User: The target is a DUF1684 domain-containing protein from an Actinomycetes bacterium: MSELQEFRRAKDDFFRDDPRSPLMPEQRQAFEGLVYFPEDPRLVIDAPLETQGVDRDERIVMPTTTGDAQVYRRAGVVRFEVDGEPAQLTLYASEGMHDLFVPFRDATSGKETYGAGRYLEVEPPGPEGHVIVDFNYAYNPYCAYNPNWSCPIPPGENWLAVPIRAGERSFPGAYRVHVG

The starting minibinder is: GSDDALSEFLELFYPRPHFRDNYHDLDDDDDEDDEEIIKILKKQRKSLKKELKELEKSGDNDEFKKDELEYLKLQLKAVEKVIEKYEEKAKKR

Predicted structure:
Amino acid sequence: MSELQEFRRAKDDFFRDDPRSPLMPEQRQAFEGLVYFPEDPRLVIDAPLETQGVDRDERIVMPTTTGDAQVYRRAGVVRFEVDGEPAQLTLYASEGMHDLFVPFRDATSGKETYGAGRYLEVEPPGPEGHVIVDFNYAYNPYCAYNPNWSCPIPPGENWLAVPIRAGERSFPGAYRVHVG
Amino acid sequence: GSDDALSEFLELFYPRPHFRDNYHDLDDDDDEDDEEIIKILKKQRKSLKKELKELEKSGDNDEFKKDELEYLKLQLKAVEKVIEKYEEKAKKR
Repeated sequence: MSELQEFRRAKDDFFRDDPRSPLMPEQRQAFEGLVYFPEDPRLVIDAPLETQGVDRDERIVMPTTTGDAQVYRRAGVVRFEVDGEPAQLTLYASEGMHDLFVPFRDATSGKETYGAGRYLEVEPPGPEGHVIVDFNYAYNPYCAYNPNWSCPIPPGENWLAVPIRAGERSFPGAYRVHVG
Repeated sequence: GSDDALSEFLELFYPRPHFRDNYHDLDDDDDEDDEEIIKILKKQRKSLKKELKELEKSGDNDEFKKDELEYLKLQLKAVEKVIEKYEEKAKKR
């Protein structure tokens, strides 16, 4: 069993059994596991975190699905290709968080994947200045399971025109995205 | 330590509540920070309304355009909800 498969199995056990699960009780009883794209090693991006020309002092305000706001600053940009098509994502930092936050929307959103986008958590760069963005760990915001969660909506700069066919797919019985 | 290893494991499945420290809960936050956040959101609202208007004028009403319109409307609704909550709270002070 690969590391990714072990992670996904353990996540399913957490979703099914742990009281901190984002699932409602009825969803937990019917839960048959999260749904994923096949693992794609081409969507493991090892790239420099580019900071030149990035306004890292600007407050980036992300409204949430419940009428709240989250505040971030840009940490940098990663540039990559998907099937030869160029793409980029901004990675965000916030006070008190070690990992960089990557909210994004892509060409699968509202079709194969949750309509409001998906998230990644990314380890900050080491001395070499590189990050690993592994889309196989892309996950649904908790508001995909329970609309009472307050989920930031990806900023426009992270709306990708390319499909990212890795990570979590739409969950059967998932709630339609809404702003409450 | 073992507590550190357990905390790291839980972070992988269940993002920490530190997103709450990023929330500007308009009930408890510094009023000056709230005003600046709302100023930023009002600029976003104006830009989103302009983008929606321009997209609605584009010629093709295909599935891609419909998806983009829905998403922009979602974003605009979220921005407007935050502004509304702040302005209602400000009136009660």

Where do they meet?

Model: Binder helix 1 and the following loop lie against target F7, F14, Y142 and W149. Helix 2 covers target V61, and helix 3 runs across target P63, A116 and W159. All structures and outcomes here are computed predictions, not measurements. The starting design is the first baseline.

User: Binder Y71 rests on target R105, A116 and W159, E36 grazes R59, and F19 has no steady partner. What happens to binding with F19→L/E36→W/Y71→L?

Model: Predicted binding deteriorates. W36 gains target V71, but L71 loses A116, perhaps because leucine fills less space than a ring.

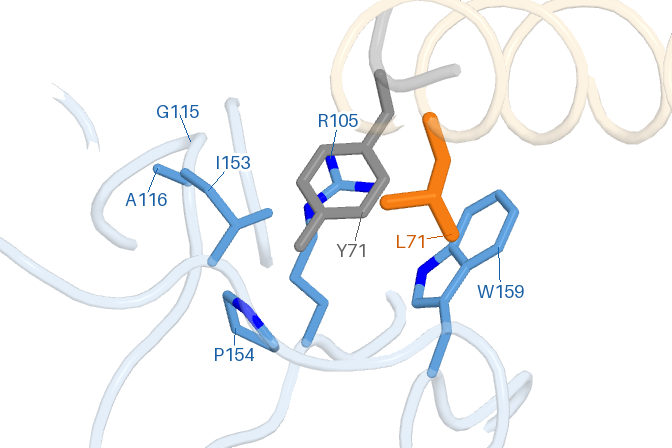
Y71→L near target R105, A116 and W159, with the old side chain gray, the new orange and the target blue. Here and below, any dashes link polar atoms that lie close in one sampled model; a bond that most other predictions lack is treated as absent in the text.

User: Binder Y14 touches target F14, R20, Y142 and W149, P15 touches Y139, and Y23 hydrogen-bonds to S150. Would Y14→Q/P15→G/Y23→T/Y71→W tighten or loosen the grip?

Model: Neither, by prediction. The loop sheds contacts while W71 adds target G115, possibly compensating.

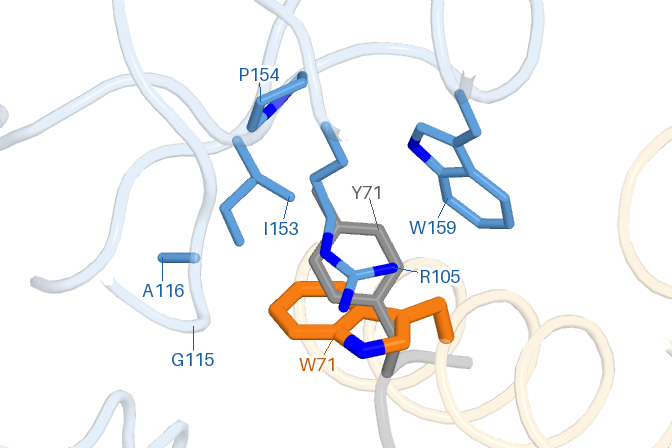
Y71→W near target R105, G115, A116 and W159.

User: Binder L12 touches target F7, F13 nestles among F7, A10, K11 and F14, L41 covers V61, and A78 meets P63. Does L12→F/F13→E/L41→N/A78→L reduce the hold?

Model: Yes, the predicted hold falls sharply, leaving no reliable pose. Polar side chains at 13 and 41 plausibly spoil hydrophobic packing.

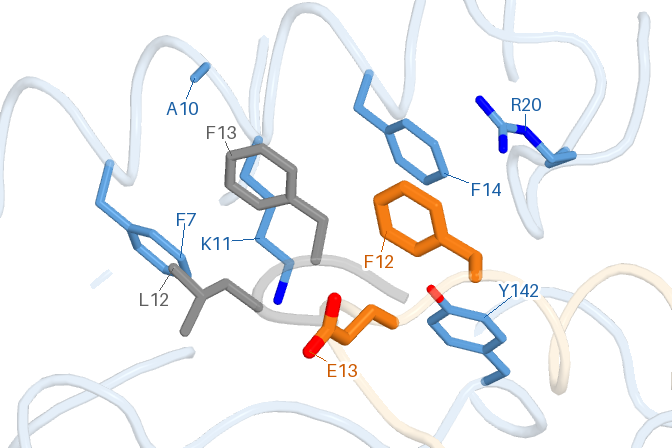
F13→E and L12→F, laid onto the baseline pose, near target F7 and F14.

User: Binder D33 forms a salt bridge with target R59, and N22 brushes Q70. Does Y14→W/N22→H/D33→G make a weaker binder?

Model: No, predicted binding is about unchanged. The pose shifts, W14 meets target K11 and Y142, and the bridge disappears, suggesting it is dispensable.

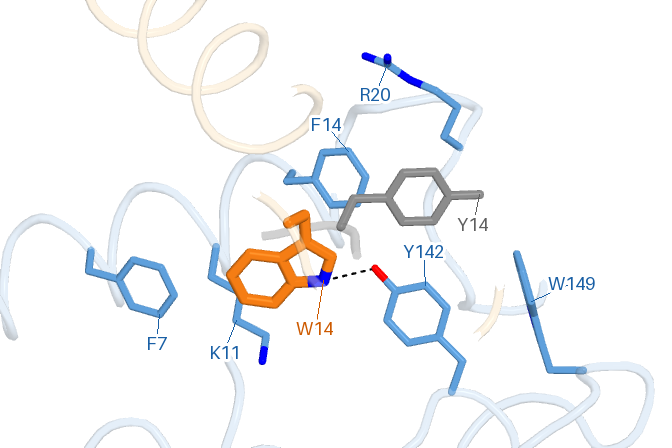
Y14→W near target K11, F14 and Y142.

User: Binder R16 skims target M97. How does F13→Y/R16→W/A78→P compare with the baseline?

Model: Its predicted affinity falls short. W16 reaches target W149 and P78 adds I153, but Y13 keeps only F7. Proline may also distort helix 3.

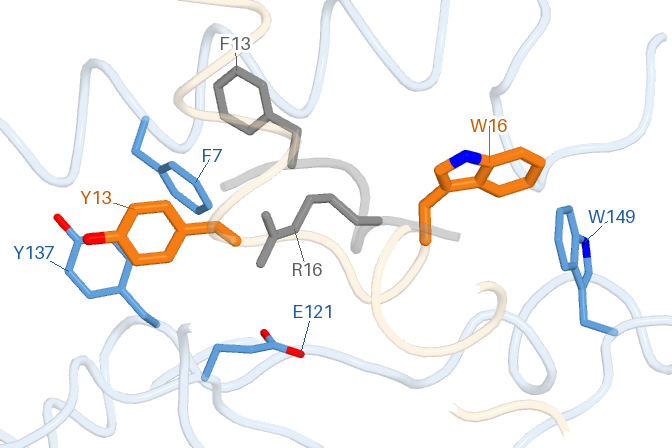
F13→Y and R16→W near target F7 and W149, with the old binder laid onto the new pose.

User: Binder K85 pairs with target D68. Which way, if any, would L12→R/F19→L/K85→F move binding?

Model: Steeply downward in the prediction, with no trustworthy pose. Losing that charge pair and putting arginine beside target F7 could both contribute.

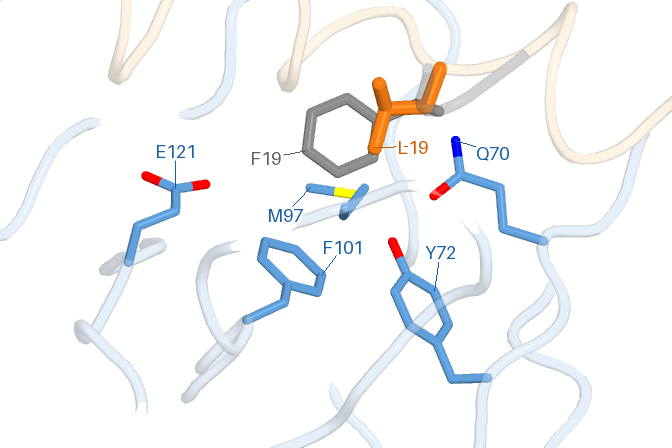
F19→L near target Y72, M97 and F101.

User: Binder L74 contacts target A116, I153 and V177, and V79 contacts P63. What happens with N22→D/L74→I/V79→I?

Model: Predicted binding stays roughly level. In a shifted pose, I79 keeps target P63 while I74 loses its partners, so those seem nonessential.

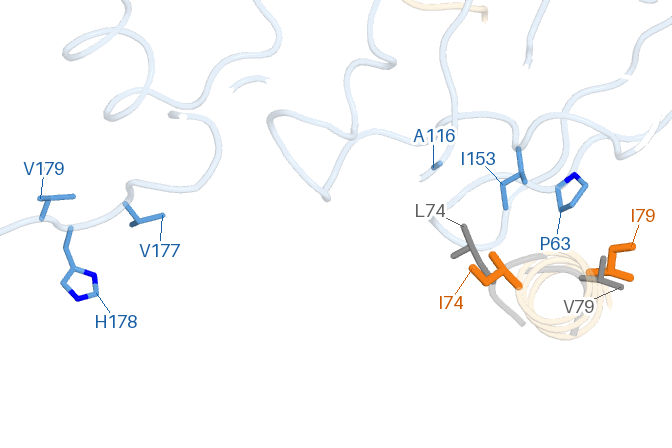
L74→I and V79→I near target P63, I153 and V177.

User: Binder L10 leans on target R20. Would L10→Y/D33→Q/Y71→W/A78→W tighten or loosen the grip?

Model: Loosen it, the prediction says. Y10 and Q33 lose most contact, and W71 misses target A116. W78 reaches target I153 as binder Q75 leaves it, hinting at crowding.

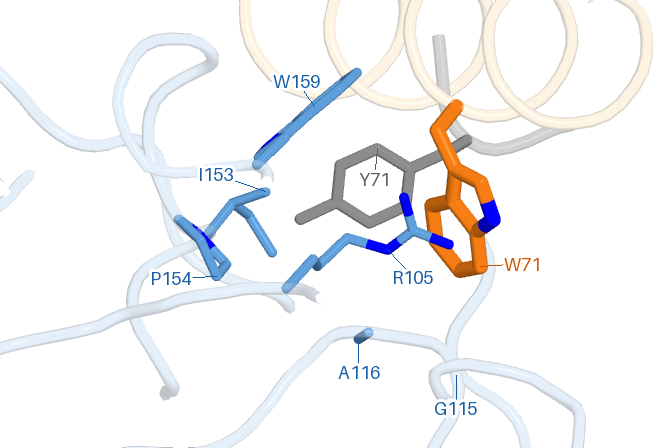
Y71→W near target R105, A116 and W159.

User: Binder D67 pairs with target K111. Does F19→Y/D67→R/A78→L reduce the hold?

Model: Yes, the modelled hold is reduced. R67 sits beside target K111, where like charges probably repel, and L78 trades P63 for I153.

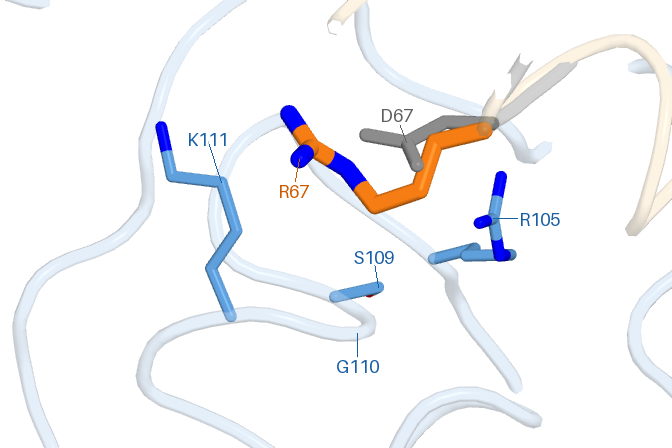
D67→R near target G110 and K111.

User: Binder I37 covers target V61 and V71, and L72 touches W159. Does F13→A/R16→K/I37→H/L72→G weaken binding?

Model: Yes, it is predicted weaker. The pose moves, K16 finds target M97 and F101, and H37 keeps its partners. G72 barely reaches target W159, and A13 leaves the patch around F7, a likely cost.

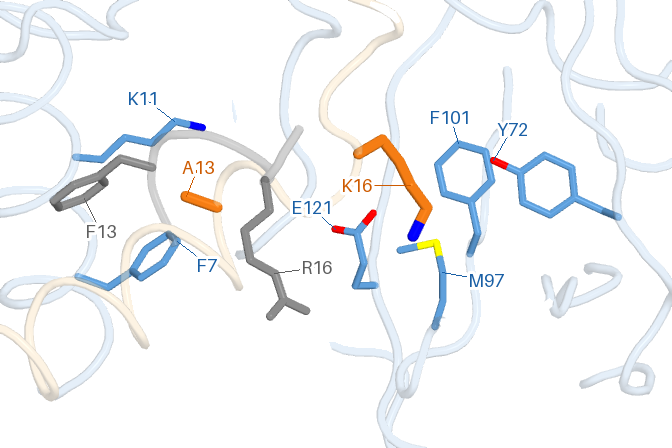
R16→K and F13→A near target F7, M97 and F101, with the old binder laid onto the new pose.

User: Binder Q44 hydrogen-bonds to the backbone of target V61. How does D33→N/Q44→L/L74→R/A78→L compare with the baseline?

Model: It falls far short in predicted affinity. L78 spreads over target P63 to T65, but leucine at 44 cannot supply the hydrogen bond. R74 puts a charge against nonpolar target V179, which may also hurt.

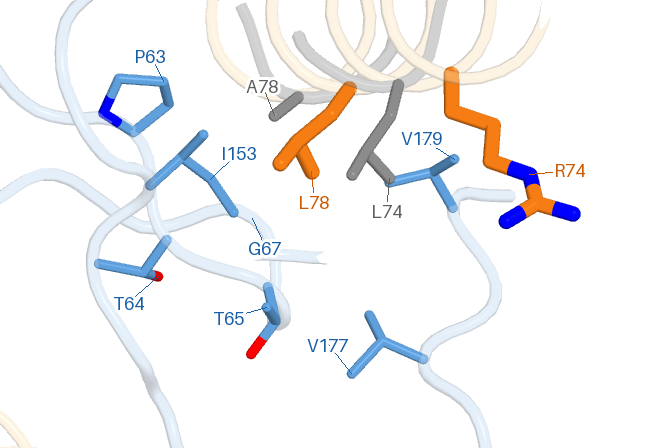
A78→L and L74→R near target P63, I153 and V179.

User: Binder K81 touches target G67. Which way would L10→E/Q44→M/V79→M/K81→Q move binding?

Model: Far downward, as modelled. E10 gains a salt bridge to target R20 and M79 keeps P63, but Q81 and M44 pull away. The missing hydrogen bond at 44 is again a suspect.

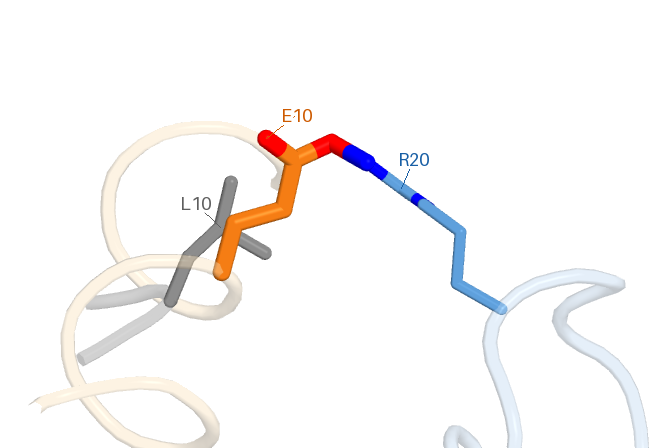
L10→E near target R20.

User: Binder S2, L6 and P17 lack steady contacts, while L72 touches target W159. What happens with S2→L/L6→P/P17→S/L72→T?

Model: Predicted binding improves, and this design becomes the baseline. L2 and P6 make no steady contact, and T72 only grazes target W159. S17 hydrogen-bonds to the backbone of target Y142, and binder R16 now bonds to Q70 and D99. Removing proline may let the loop settle, though no mutation is tested alone.

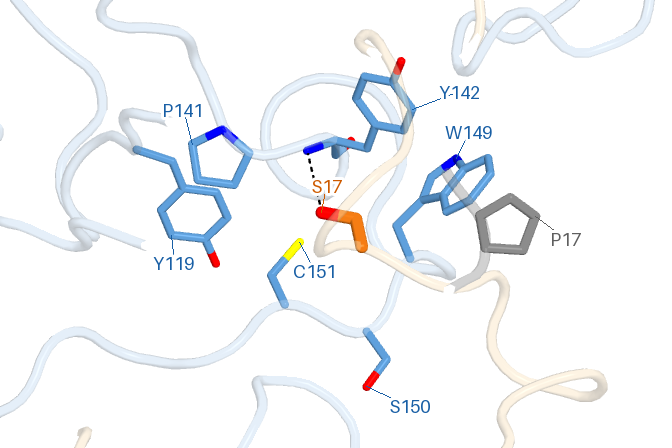
P17→S near target Y142 and W149, with the old binder laid onto the new pose.

User: Binder Y14 now contacts target F14, R20, S21 and Y142, Y71 hydrogen-bonds to A116, and V79 touches P63. Would Y14→R/Y71→W/V79→I tighten or loosen the grip?

Model: Tighten it, by prediction, so these mutations join the baseline. W71 spans target R105, G115, A116, W159 and V177, and I79 keeps P63. The broad ring may outweigh R14 lying near positively charged target R20, although earlier W71 designs brought no gain.

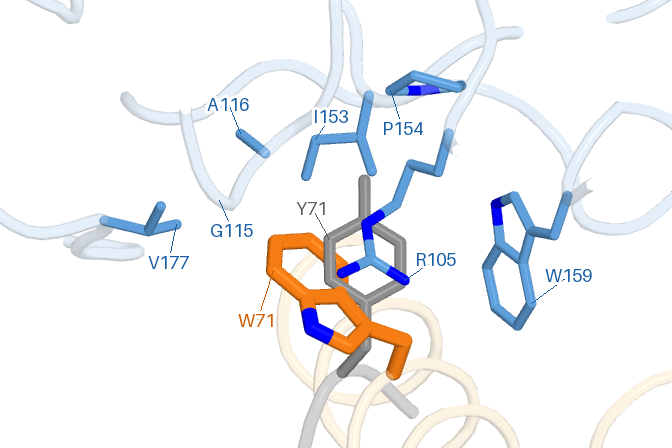
Y71→W near target R105, A116, W159 and V177.

User: Binder E36 pairs with target R59, L41 covers V61, Q75 skims I153 and W159, and P6 is free. Does P6→V/E36→D/L41→Y/Q75→K reduce the hold?

Model: Yes, the predicted hold drops greatly, and no dependable pose emerges. Tyrosine may be too bulky beside target V61.

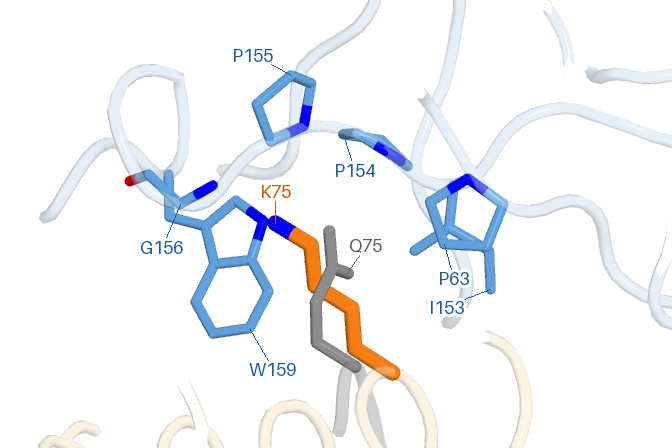
Q75→K near target I153, P154 and W159.

User: Binder F19 now rests on target N148 and W149, I40 and L41 cover V61, and D4 is free. Does D4→R/F19→M/I40→E/L41→N weaken binding?

Model: Yes, it is predicted much weaker. M19 hardly touches its partners, and Q44 loses its bond to target V61 as the pose shifts. Polar E40 and N41 probably cannot maintain the hydrophobic cover there.

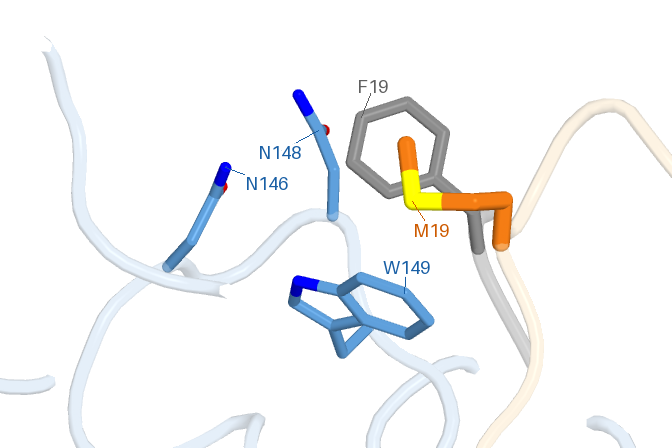
F19→M near target N148 and W149.

User: Binder S17 touches target Y142 and W149, binder R20 bonds backbone to backbone with N148, and K81 meets V179 and G180. How does S17→M/F19→V/R20→L/K81→Y compare with the baseline?

Model: Its predicted affinity is lower. Y81 adds target T66 and G67, but the pose shifts, V19 and L20 leave N148, and binder R16 loses its hydrogen bonds. A displaced loop is the likely reason.

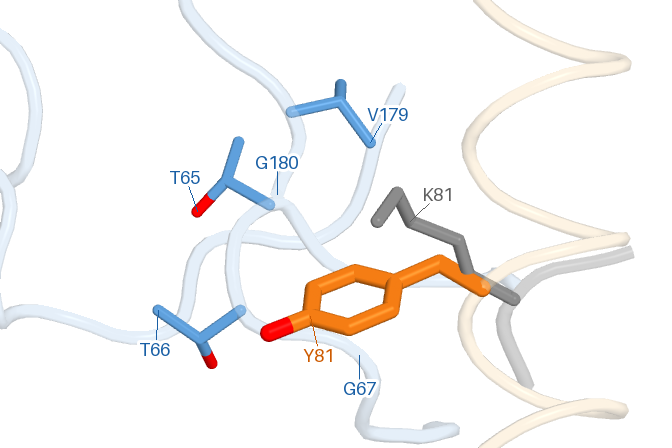
K81→Y near target T66, G67, V179 and G180.

User: Which design is best overall?

Model: The one carrying S2→L/L6→P/Y14→R/P17→S/Y71→W/L72→T/V79→I, which has a confidently modelled interface and is predicted to bind better than the start: GLDDAPSEFLELFRPRSHFRDNYHDLDDDDDEDDEEIIKILKKQRKSLKKELKELEKSGDNDEFKKDELEWTKLQLKAIEKVIEKYEEKAKKR

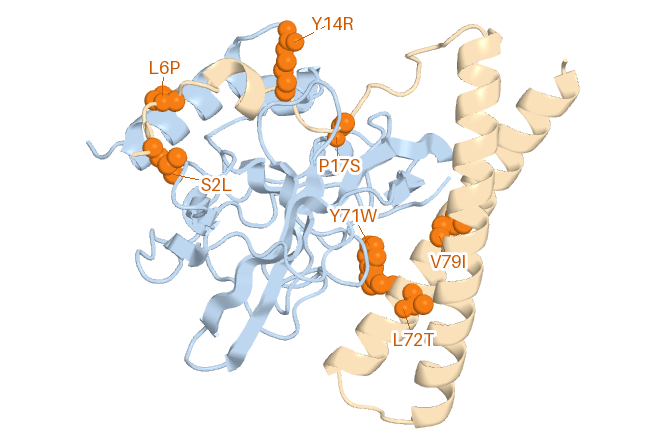
The final complex, target pale blue and binder pale orange, with side chains that differ from the start as orange spheres.

User: What does this target want from a binder?

Model: Mutations come in groups, so each preference is an inference. The predictions favor phenylalanine at binder 13, against target F7 and F14. In the loop they favor R16 pairing with target E121, a small S17 by Y142, and aromatic F19 on W149, while position 14 tolerates variety.

Helix 2 does best with aliphatic I37, I40 and L41 over target V61, and Q44 bonding to its backbone. Helix 3 suits a large aromatic at 71 between target R105 and W159, alanine at 78 and valine or isoleucine at 79 against P63, and complementary charges at D67 and K85.

The predictions argue against polar or bulky residues at 41, nonpolar ones at 44, anything larger than alanine at 78, and positive charge at 67.